# Replacements in an antibody Fv modeled against a MutS-like domain

The starting design is an antibody Fv that sits with its heavy and light loops across strands and loops of the target, a DNA mismatch repair protein MutS-like N-terminal domain-containing protein from Chitinophagaceae. All structures are computed, so every effect on binding is a prediction, not a measurement.

Target sequence: MSELLKQYKAIKEKYMDAILLFRVGDFYESFDEDAKTVSRCAGIILNDAKRRHAIQYCASLPANTLDTVLRKLVNAGYRVAICEQLEDPKSTKGLARRGVTGLLKPS

Starting design: VH: EVQLVESGGGLVKPGGSLRLSCAASGYSLVIYFMHWVRQAPGKGLEWIGYIFANLDYAHYNEKFKTRFTISVDKAKNSAYLQMNSLRAEDTAVYYCTRLLFVIYGFDYWGQGTLVTVSS VL: DIQMTQSPSSLSASVGDRVTITCRASEDIDDLLAWYQQKPGKVPKLLIYDADSLDTGVPSRFSGTGSGTDYTLTISSLQPEDVATYFCQQFYSSPYTFGQGTKLEIK

Structure prediction before any mutation:
Amino acid sequence: MSELLKQYKAIKEKYMDAILLFRVGDFYESFDEDAKTVSRCAGIILNDAKRRHAIQYCASLPANTLDTVLRKLVNAGYRVAICEQLEDPKSTKGLARRGVTGLLKPS
Amino acid sequence: EVQLVESGGGLVKPGGSLRLSCAASGYSLVIYFMHWVRQAPGKGLEWIGYIFANLDYAHYNEKFKTRFTISVDKAKNSAYLQMNSLRAEDTAVYYCTRLLFVIYGFDYWGQGTLVTVSS
Amino acid sequence: DIQMTQSPSSLSASVGDRVTITCRASEDIDDLLAWYQQKPGKVPKLLIYDADSLDTGVPSRFSGTGSGTDYTLTISSLQPEDVATYFCQQFYSSPYTFGQGTKLEIK
Repeated sequence: MSELLKQYKAIKEKYMDAILLFRVGDFYESFDEDAKTVSRCAGIILNDAKRRHAIQYCASLPANTLDTVLRKLVNAGYRVAICEQLEDPKSTKGLARRGVTGLLKPS
Repeated sequence: EVQLVESGGGLVKPGGSLRLSCAASGYSLVIYFMHWVRQAPGKGLEWIGYIFANLDYAHYNEKFKTRFTISVDKAKNSAYLQMNSLRAEDTAVYYCTRLLFVIYGFDYWGQGTLVTVSS
Repeated sequence: DIQMTQSPSSLSASVGDRVTITCRASEDIDDLLAWYQQKPGKVPKLLIYDADSLDTGVPSRFSGTGSGTDYTLTISSLQPEDVATYFCQQFYSSPYTFGQGTKLEIK
């Protein structure tokens, strides 16, 4: 299992009650049940990720479309955790560390 | 069966314009990011940009942003590359290719269409 | 822009040889790296994604390793059909740049 997926799972375990938008490069990714919710609520296409057995579904959005997708999710009544890359890749010896920097709740 | 078919290449004079098409079949093009990549004869690969059809959002390599436009026609399951102010250096085979998301890479490529920019 | 530098630019090897091609990124790319094979007169074909995962149908003699800025494609036992140019590509930050290519020939 890739180090990226290990990091995702570790963070998701802390935010099981929220939709996790997980930063990967220029994109935010959502997986499995979160991906289904993102797809349904924000109109993001749900993709079958069968190539990675630990992930069944994914929904990907360009990072600069985040505000549009967030508004749709929060308006639909979901808590959303925004996971950012916390380290400059040039200053690390591997996969950049990530952490949740925002938690949005419905009004 | 998944297929990507580019068309619209040909000979064009410097300063001219050309629109390339990429027809997708065997899947709905809104499922993947559609990218354009080019390869000058005997040279390496150069990324041009993509369109995310779901949000009608295109993103470009800054090198091409002022001259090239990527668009989609969802009803025809097709993507387009509009190229303006063409130069001799734009001579290349142009590919469309698809991306599910960044960790999976470009898994299907079209056969390419040749664009020749010459006086 | 992230520069991808491949080494060597070309090599010649015998059938059965172990072949190693390297790809160095100018900054950490978070394992977001793919390898492609382009046989003469053909279009590029995905070999490896996520730095170390084989695409469906790729022979097991191909493998990918690496992290951070340094990545390696290995062919454990070179076959005649492996004559091609090999490219790496990063997906961390646009423009999603390719390496300049490594041309592999059989002696």

Numbering is sequential along each chain, not by an antibody scheme. Heavy F33, Y50, F52 and Y57 surround target P62, while CDR-H3 reaches target V24, F27, E29 and C58. Light S94 and Y96 hydrogen-bond to target D26, and light D30 forms a salt bridge with target R98.

## Mutant 1

Heavy I103W/light D55E is predicted to improve binding and becomes the best design so far. In CDR-H3, I103 only grazes target L4, whereas tryptophan lies against target L4, L5, V24 and F31. Light 55 makes no stable contact as either acid, so covering this hydrophobic patch is the likelier cause.

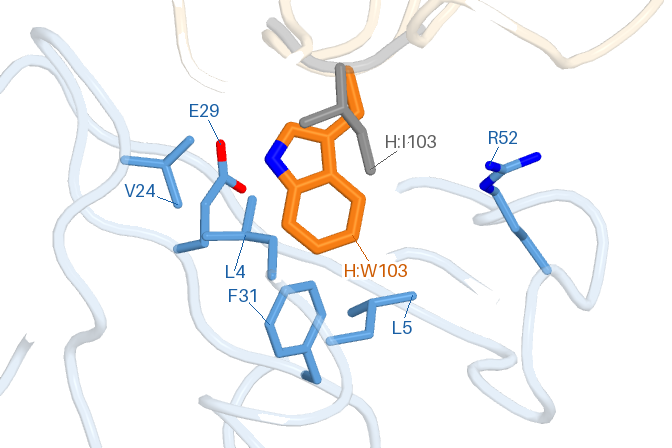
Heavy I103W near target L4, L5, V24 and F31, with the old side chain gray, the new one orange and target residues blue. Here and below, any dashes link polar atoms that lie close in one sampled model; the text goes by what most predictions agree on, which may be fewer bonds.

## Mutant 2

Heavy Y50S/light D52S is expected to be a much weaker binder and is discarded. Heavy Y50 lightly touches target F27 and P62, and light D52 has no lasting contact. The mutant cannot be placed reliably, and these sparse contacts do not explain the loss, although the ring may support neighboring loops.

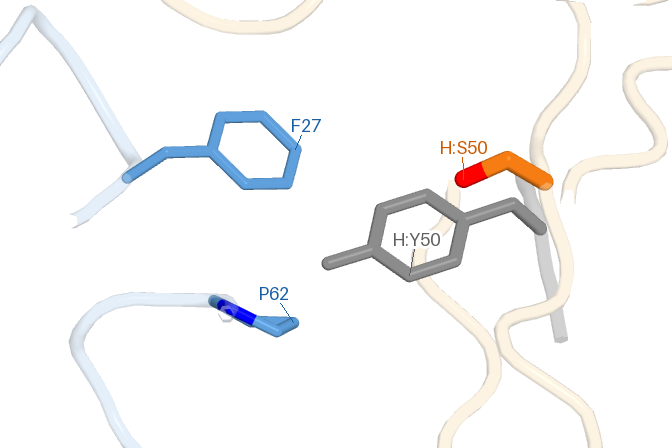
Heavy Y50S beside target F27 and P62.

## Mutant 3

Light L32M/S53D/Y96N is predicted to be deleterious and is dropped. M32 keeps leucine's contact with target V24, and D53 gains a salt bridge to target R52. In CDR-L3, however, the shorter N96 loses tyrosine's hydrogen bond to target D26, plausibly outweighing that gain.

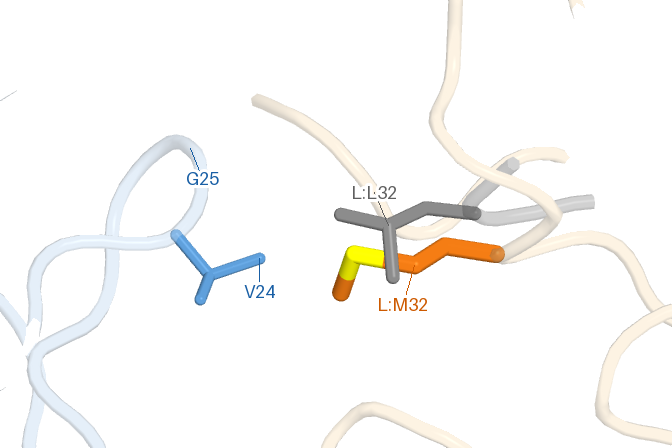
Light L32M beside target V24 and G25.

## Mutant 4

Heavy Y104G/light D31E is predicted to be neutral and is not kept. Neither original residue holds a stable contact in the best design so far. Heavy G104 brushes target R52, and the longer light E31 hydrogen-bonds to the target M1 backbone, where a flexible terminus may offer little.

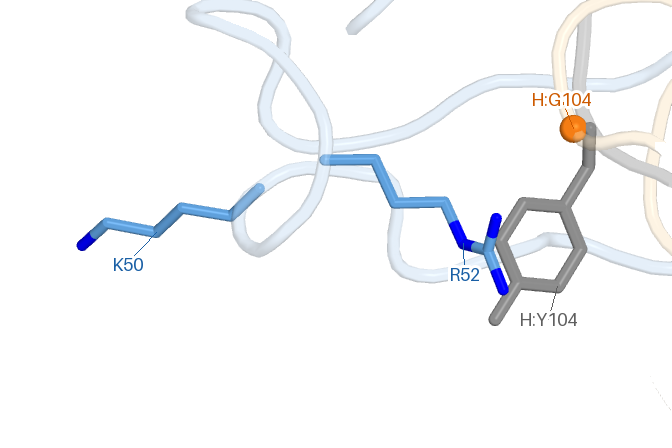
Heavy Y104G near target K50 and R52.

## Mutant 5

No change in binding is expected from heavy Y104R/light S94A, which is set aside. Heavy R104, like the tyrosine, finds no consistent partner. Light 94 bonds to target D26 through its backbone, so alanine preserves the interaction.

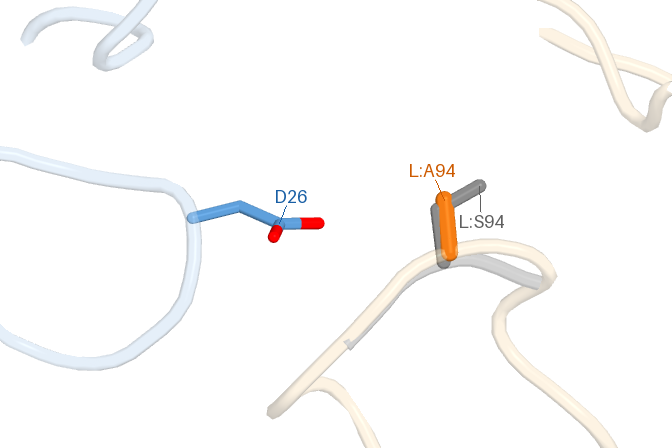
Light S94A beside target D26.

## Mutant 6

Light D52E/Y92L is also predicted to be neutral and is not retained. Position 52 stays out of contact. In CDR-L3, Y92 rests on target G25, Q85 and P89 and hydrogen-bonds to Q85, while leucine merely skims target G25 and D26. The tyrosine's contacts therefore appear dispensable.

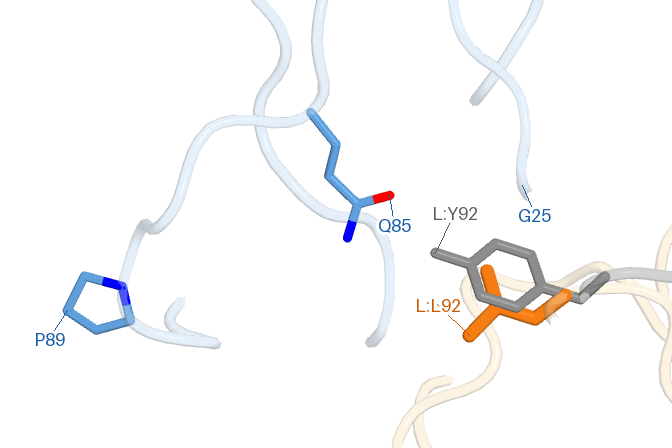
Light Y92L near target G25, Q85 and P89.

## Mutant 7

Light E27Y/D30Q/S94E is predicted to impair binding severely and is rejected. Beforehand, E27 touches target K90, D30 pairs with target R98, and S94 bonds to target D26. The mutant yields no dependable binding geometry. Losing the salt bridge or placing an acid beside D26 could be responsible, but neither is tested alone.

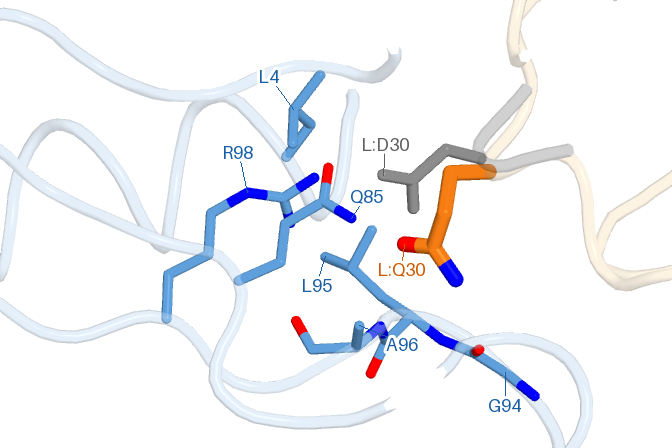
Light D30Q, laid onto the earlier design's pose, near target L95, A96 and R98.

## Mutant 8

Heavy V102Y/W103V is expected to bind about as well as the best design so far, which stands. Position 102 leaves target V24, F27 and E29 to contact C58 and hydrogen-bond to the A49 and R52 backbones. V103 gives up tryptophan's hydrophobic patch, while heavy Y104 gains a hydrogen bond to target E29. The exchanges seem to cancel.

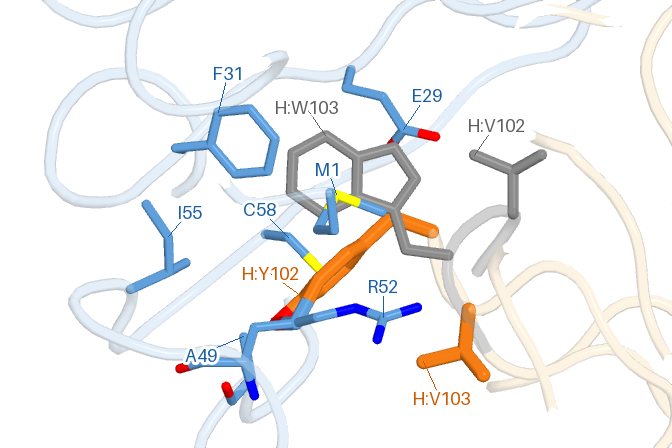
Heavy V102Y/W103V among target E29, F31, A49, R52 and C58.

## Mutant 9

The predicted effect of heavy F52Q/light L32Y is neutral, and neither replacement is kept. In CDR-H2, glutamine gives up phenylalanine's packing against target I44 and P62, while light Y32 still meets target V24. A new backbone hydrogen bond between heavy I31 and target I45 may compensate.

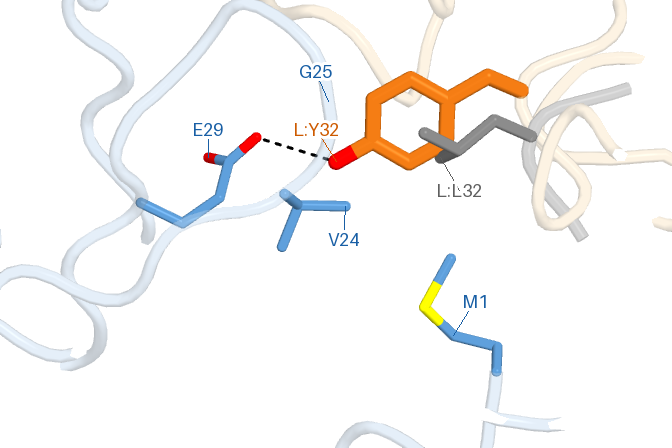
Light L32Y near target V24 and G25.

## Mutant 10

Heavy L100G/F101L with light Y92W is predicted to leave binding unchanged and is not adopted. Heavy G100 loses the hydrogen bond to target N47, and L101 leaves target C58. Light W92 still touches target G25 and Q85 but forms no hydrogen bond. CDR-H3 seems to adapt, as V102 takes over C58 and Y104 reaches target F27 and E29.

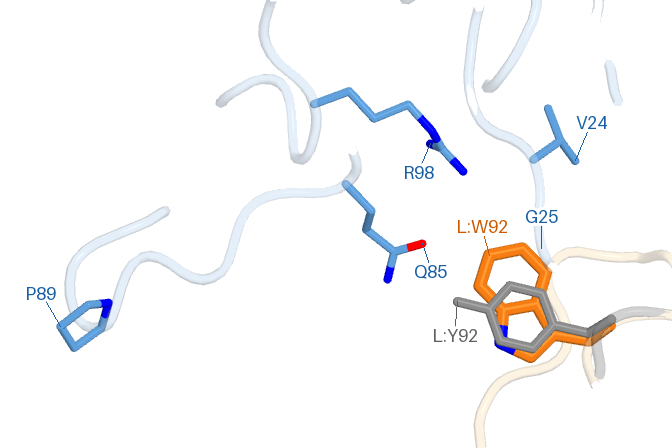
Light Y92W near target G25, Q85 and P89.

## Mutant 11

Light D28P/S53V/S93A makes no clear difference to predicted binding and is passed over. P28 loses aspartate's contact with target P89 and its hydrogen bond to the target G94 backbone. V53 newly touches target H53, and A93, like serine, just reaches target D26. These positions appear tolerant.

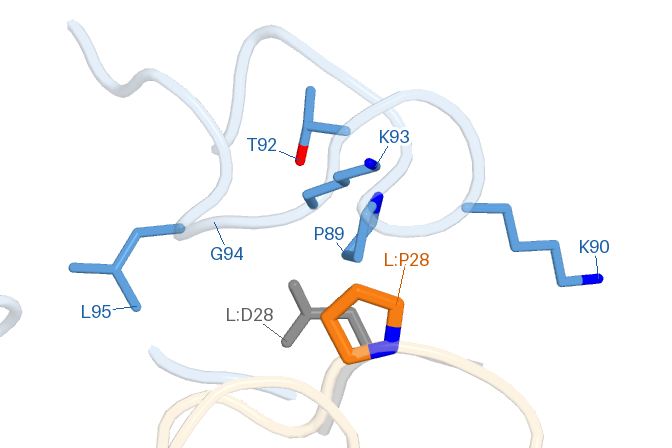
Light D28P near target P89, T92 and G94.

## Mutant 12

Heavy F52Y/light S53D is expected to be a stronger binder and becomes the best design so far. Heavy Y52 keeps a ring against target P62 and adds a hydrogen bond to the target I45 backbone. Light D53 hydrogen-bonds to target H53, where serine had no regular partner. Either may help, although S53D also occurs in mutant 3, predicted to be weaker.

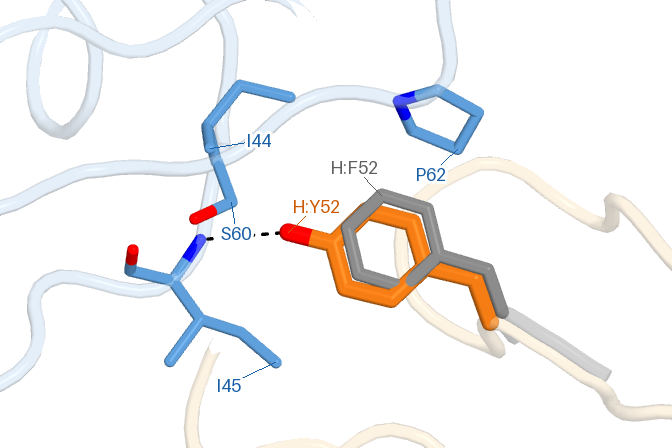
Heavy F52Y among target I44, I45, S60 and P62.

## Mutant 13

Heavy F101P/light Y92R is predicted to be beneficial, and both replacements are carried forward. Heavy 101 moves from target N47 and C58 to F27 and S60, and heavy Y104 now meets target V24 and hydrogen-bonds to E29. Light R92 loses the tyrosine's hydrogen bonds and makes only faint contact. Proline may stabilize a useful CDR-H3 shape, but the Y104 bond alone cannot explain the gain, since it also appears in mutants 8 and 10.

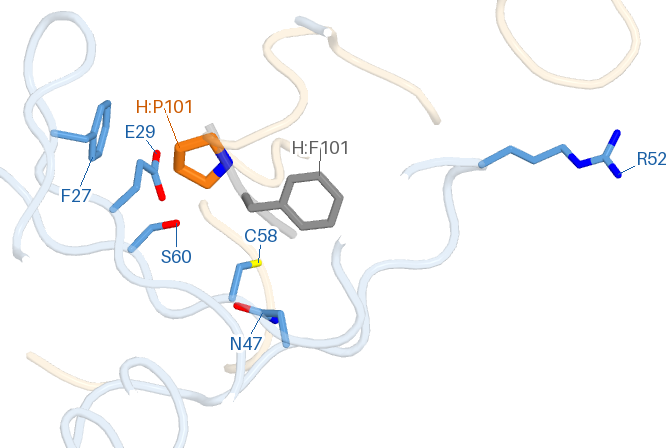
Heavy F101P near target F27, N47, C58 and S60.

## Mutant 14

Heavy V102R/light L32D is predicted to be strongly deleterious and is discarded. The binder shifts, and heavy R102 trades valine's contacts with target F31 and C58 for V24 and a salt bridge to E29. Heavy Y104 loses its hold on both of the latter, and light D32 loses leucine's contact with target V24. Charges probably suit these largely nonpolar contacts poorly.

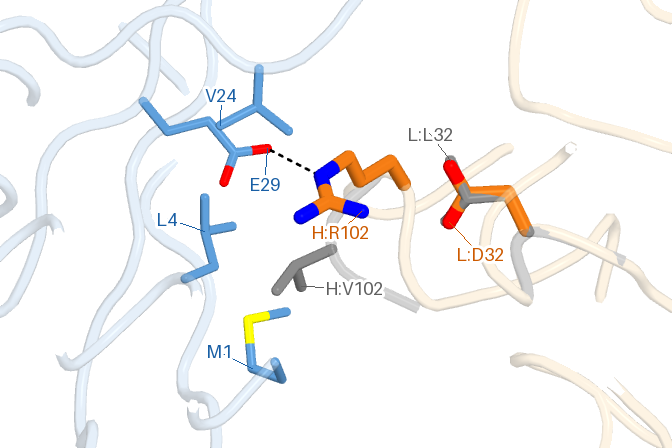
Heavy V102R/light L32D near target V24 and E29, with the old binder laid onto the new pose.

## Mutant 15

Heavy F33Y/L99R/W103I is predicted to improve binding and is kept. In CDR-H1, Y33 retains the packing against target F27 and P62 and adds a hydrogen bond to S60. R99 reaches target F27, which leucine does not. W103, by now against target M1, A49, R51 and H53, reverts to an isoleucine touching only R51. Heavy Y52 also switches its hydrogen bond from the target I45 backbone to that of S60. Bonding around S60 may contribute, but no replacement is isolated.

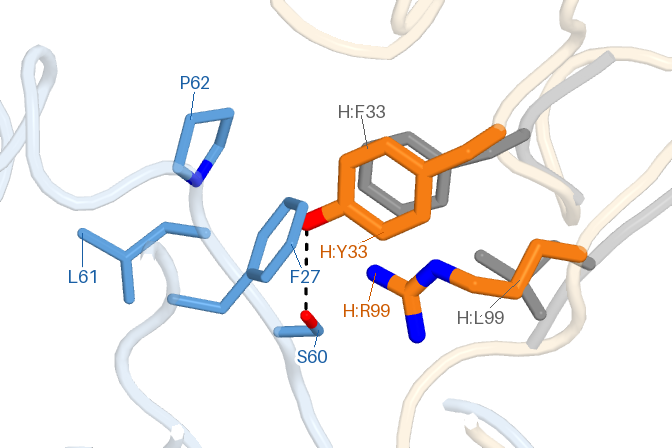
Heavy F33Y/L99R near target F27, S60 and P62.

## What the predictions favor

Mutant 15 is the best design overall and is expected to be a much stronger binder than the start. It carries heavy F33Y/F52Y/L99R/F101P and light S53D/D55E/Y92R.

Final design: VH: EVQLVESGGGLVKPGGSLRLSCAASGYSLVIYYMHWVRQAPGKGLEWIGYIYANLDYAHYNEKFKTRFTISVDKAKNSAYLQMNSLRAEDTAVYYCTRRLPVIYGFDYWGQGTLVTVSS VL: DIQMTQSPSSLSASVGDRVTITCRASEDIDDLLAWYQQKPGKVPKLLIYDADDLETGVPSRFSGTGSGTDYTLTISSLQPEDVATYFCQQFRSSPYTFGQGTKLEIK

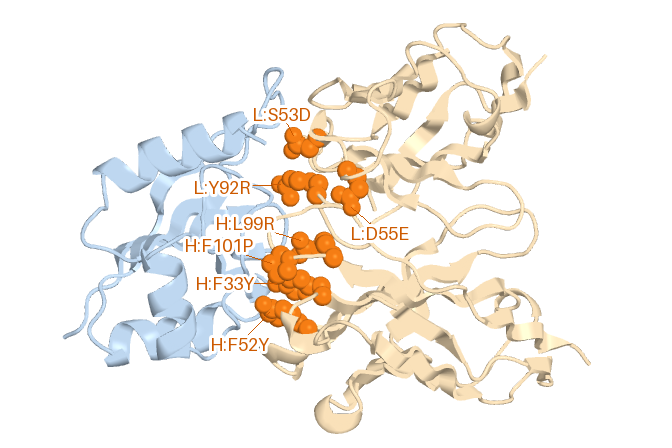
The final complex, with the target pale blue, the binder pale orange and side chains that differ from the start as orange spheres.

The predictions favor aromatic rings around target F27 and P62, supplied by heavy Y33, Y50, Y52 and Y57, with hydroxyls able to bond to target S60 and N64. In CDR-H3, they favor heavy P101 near target S60, an uncharged residue at 102 against C58, and Y104 spanning V24, F27 and E29. Bulk at heavy 103 is unnecessary in the final loop.

On the light chain, they favor a hydrophobic or aromatic residue at 32 against target V24 and Y96 bonding to target D26. Acids suit the target's arginines: light D30 pairs with R98, light D50 with R52, and light E55 and heavy D107 with R51. Light 92 tolerates varied side chains.

The changes to avoid, each seen only in combination, are shrinking heavy Y50 or light Y96, neutralizing light D30, placing an acid at light 94, and introducing charges at heavy 102 and light 32.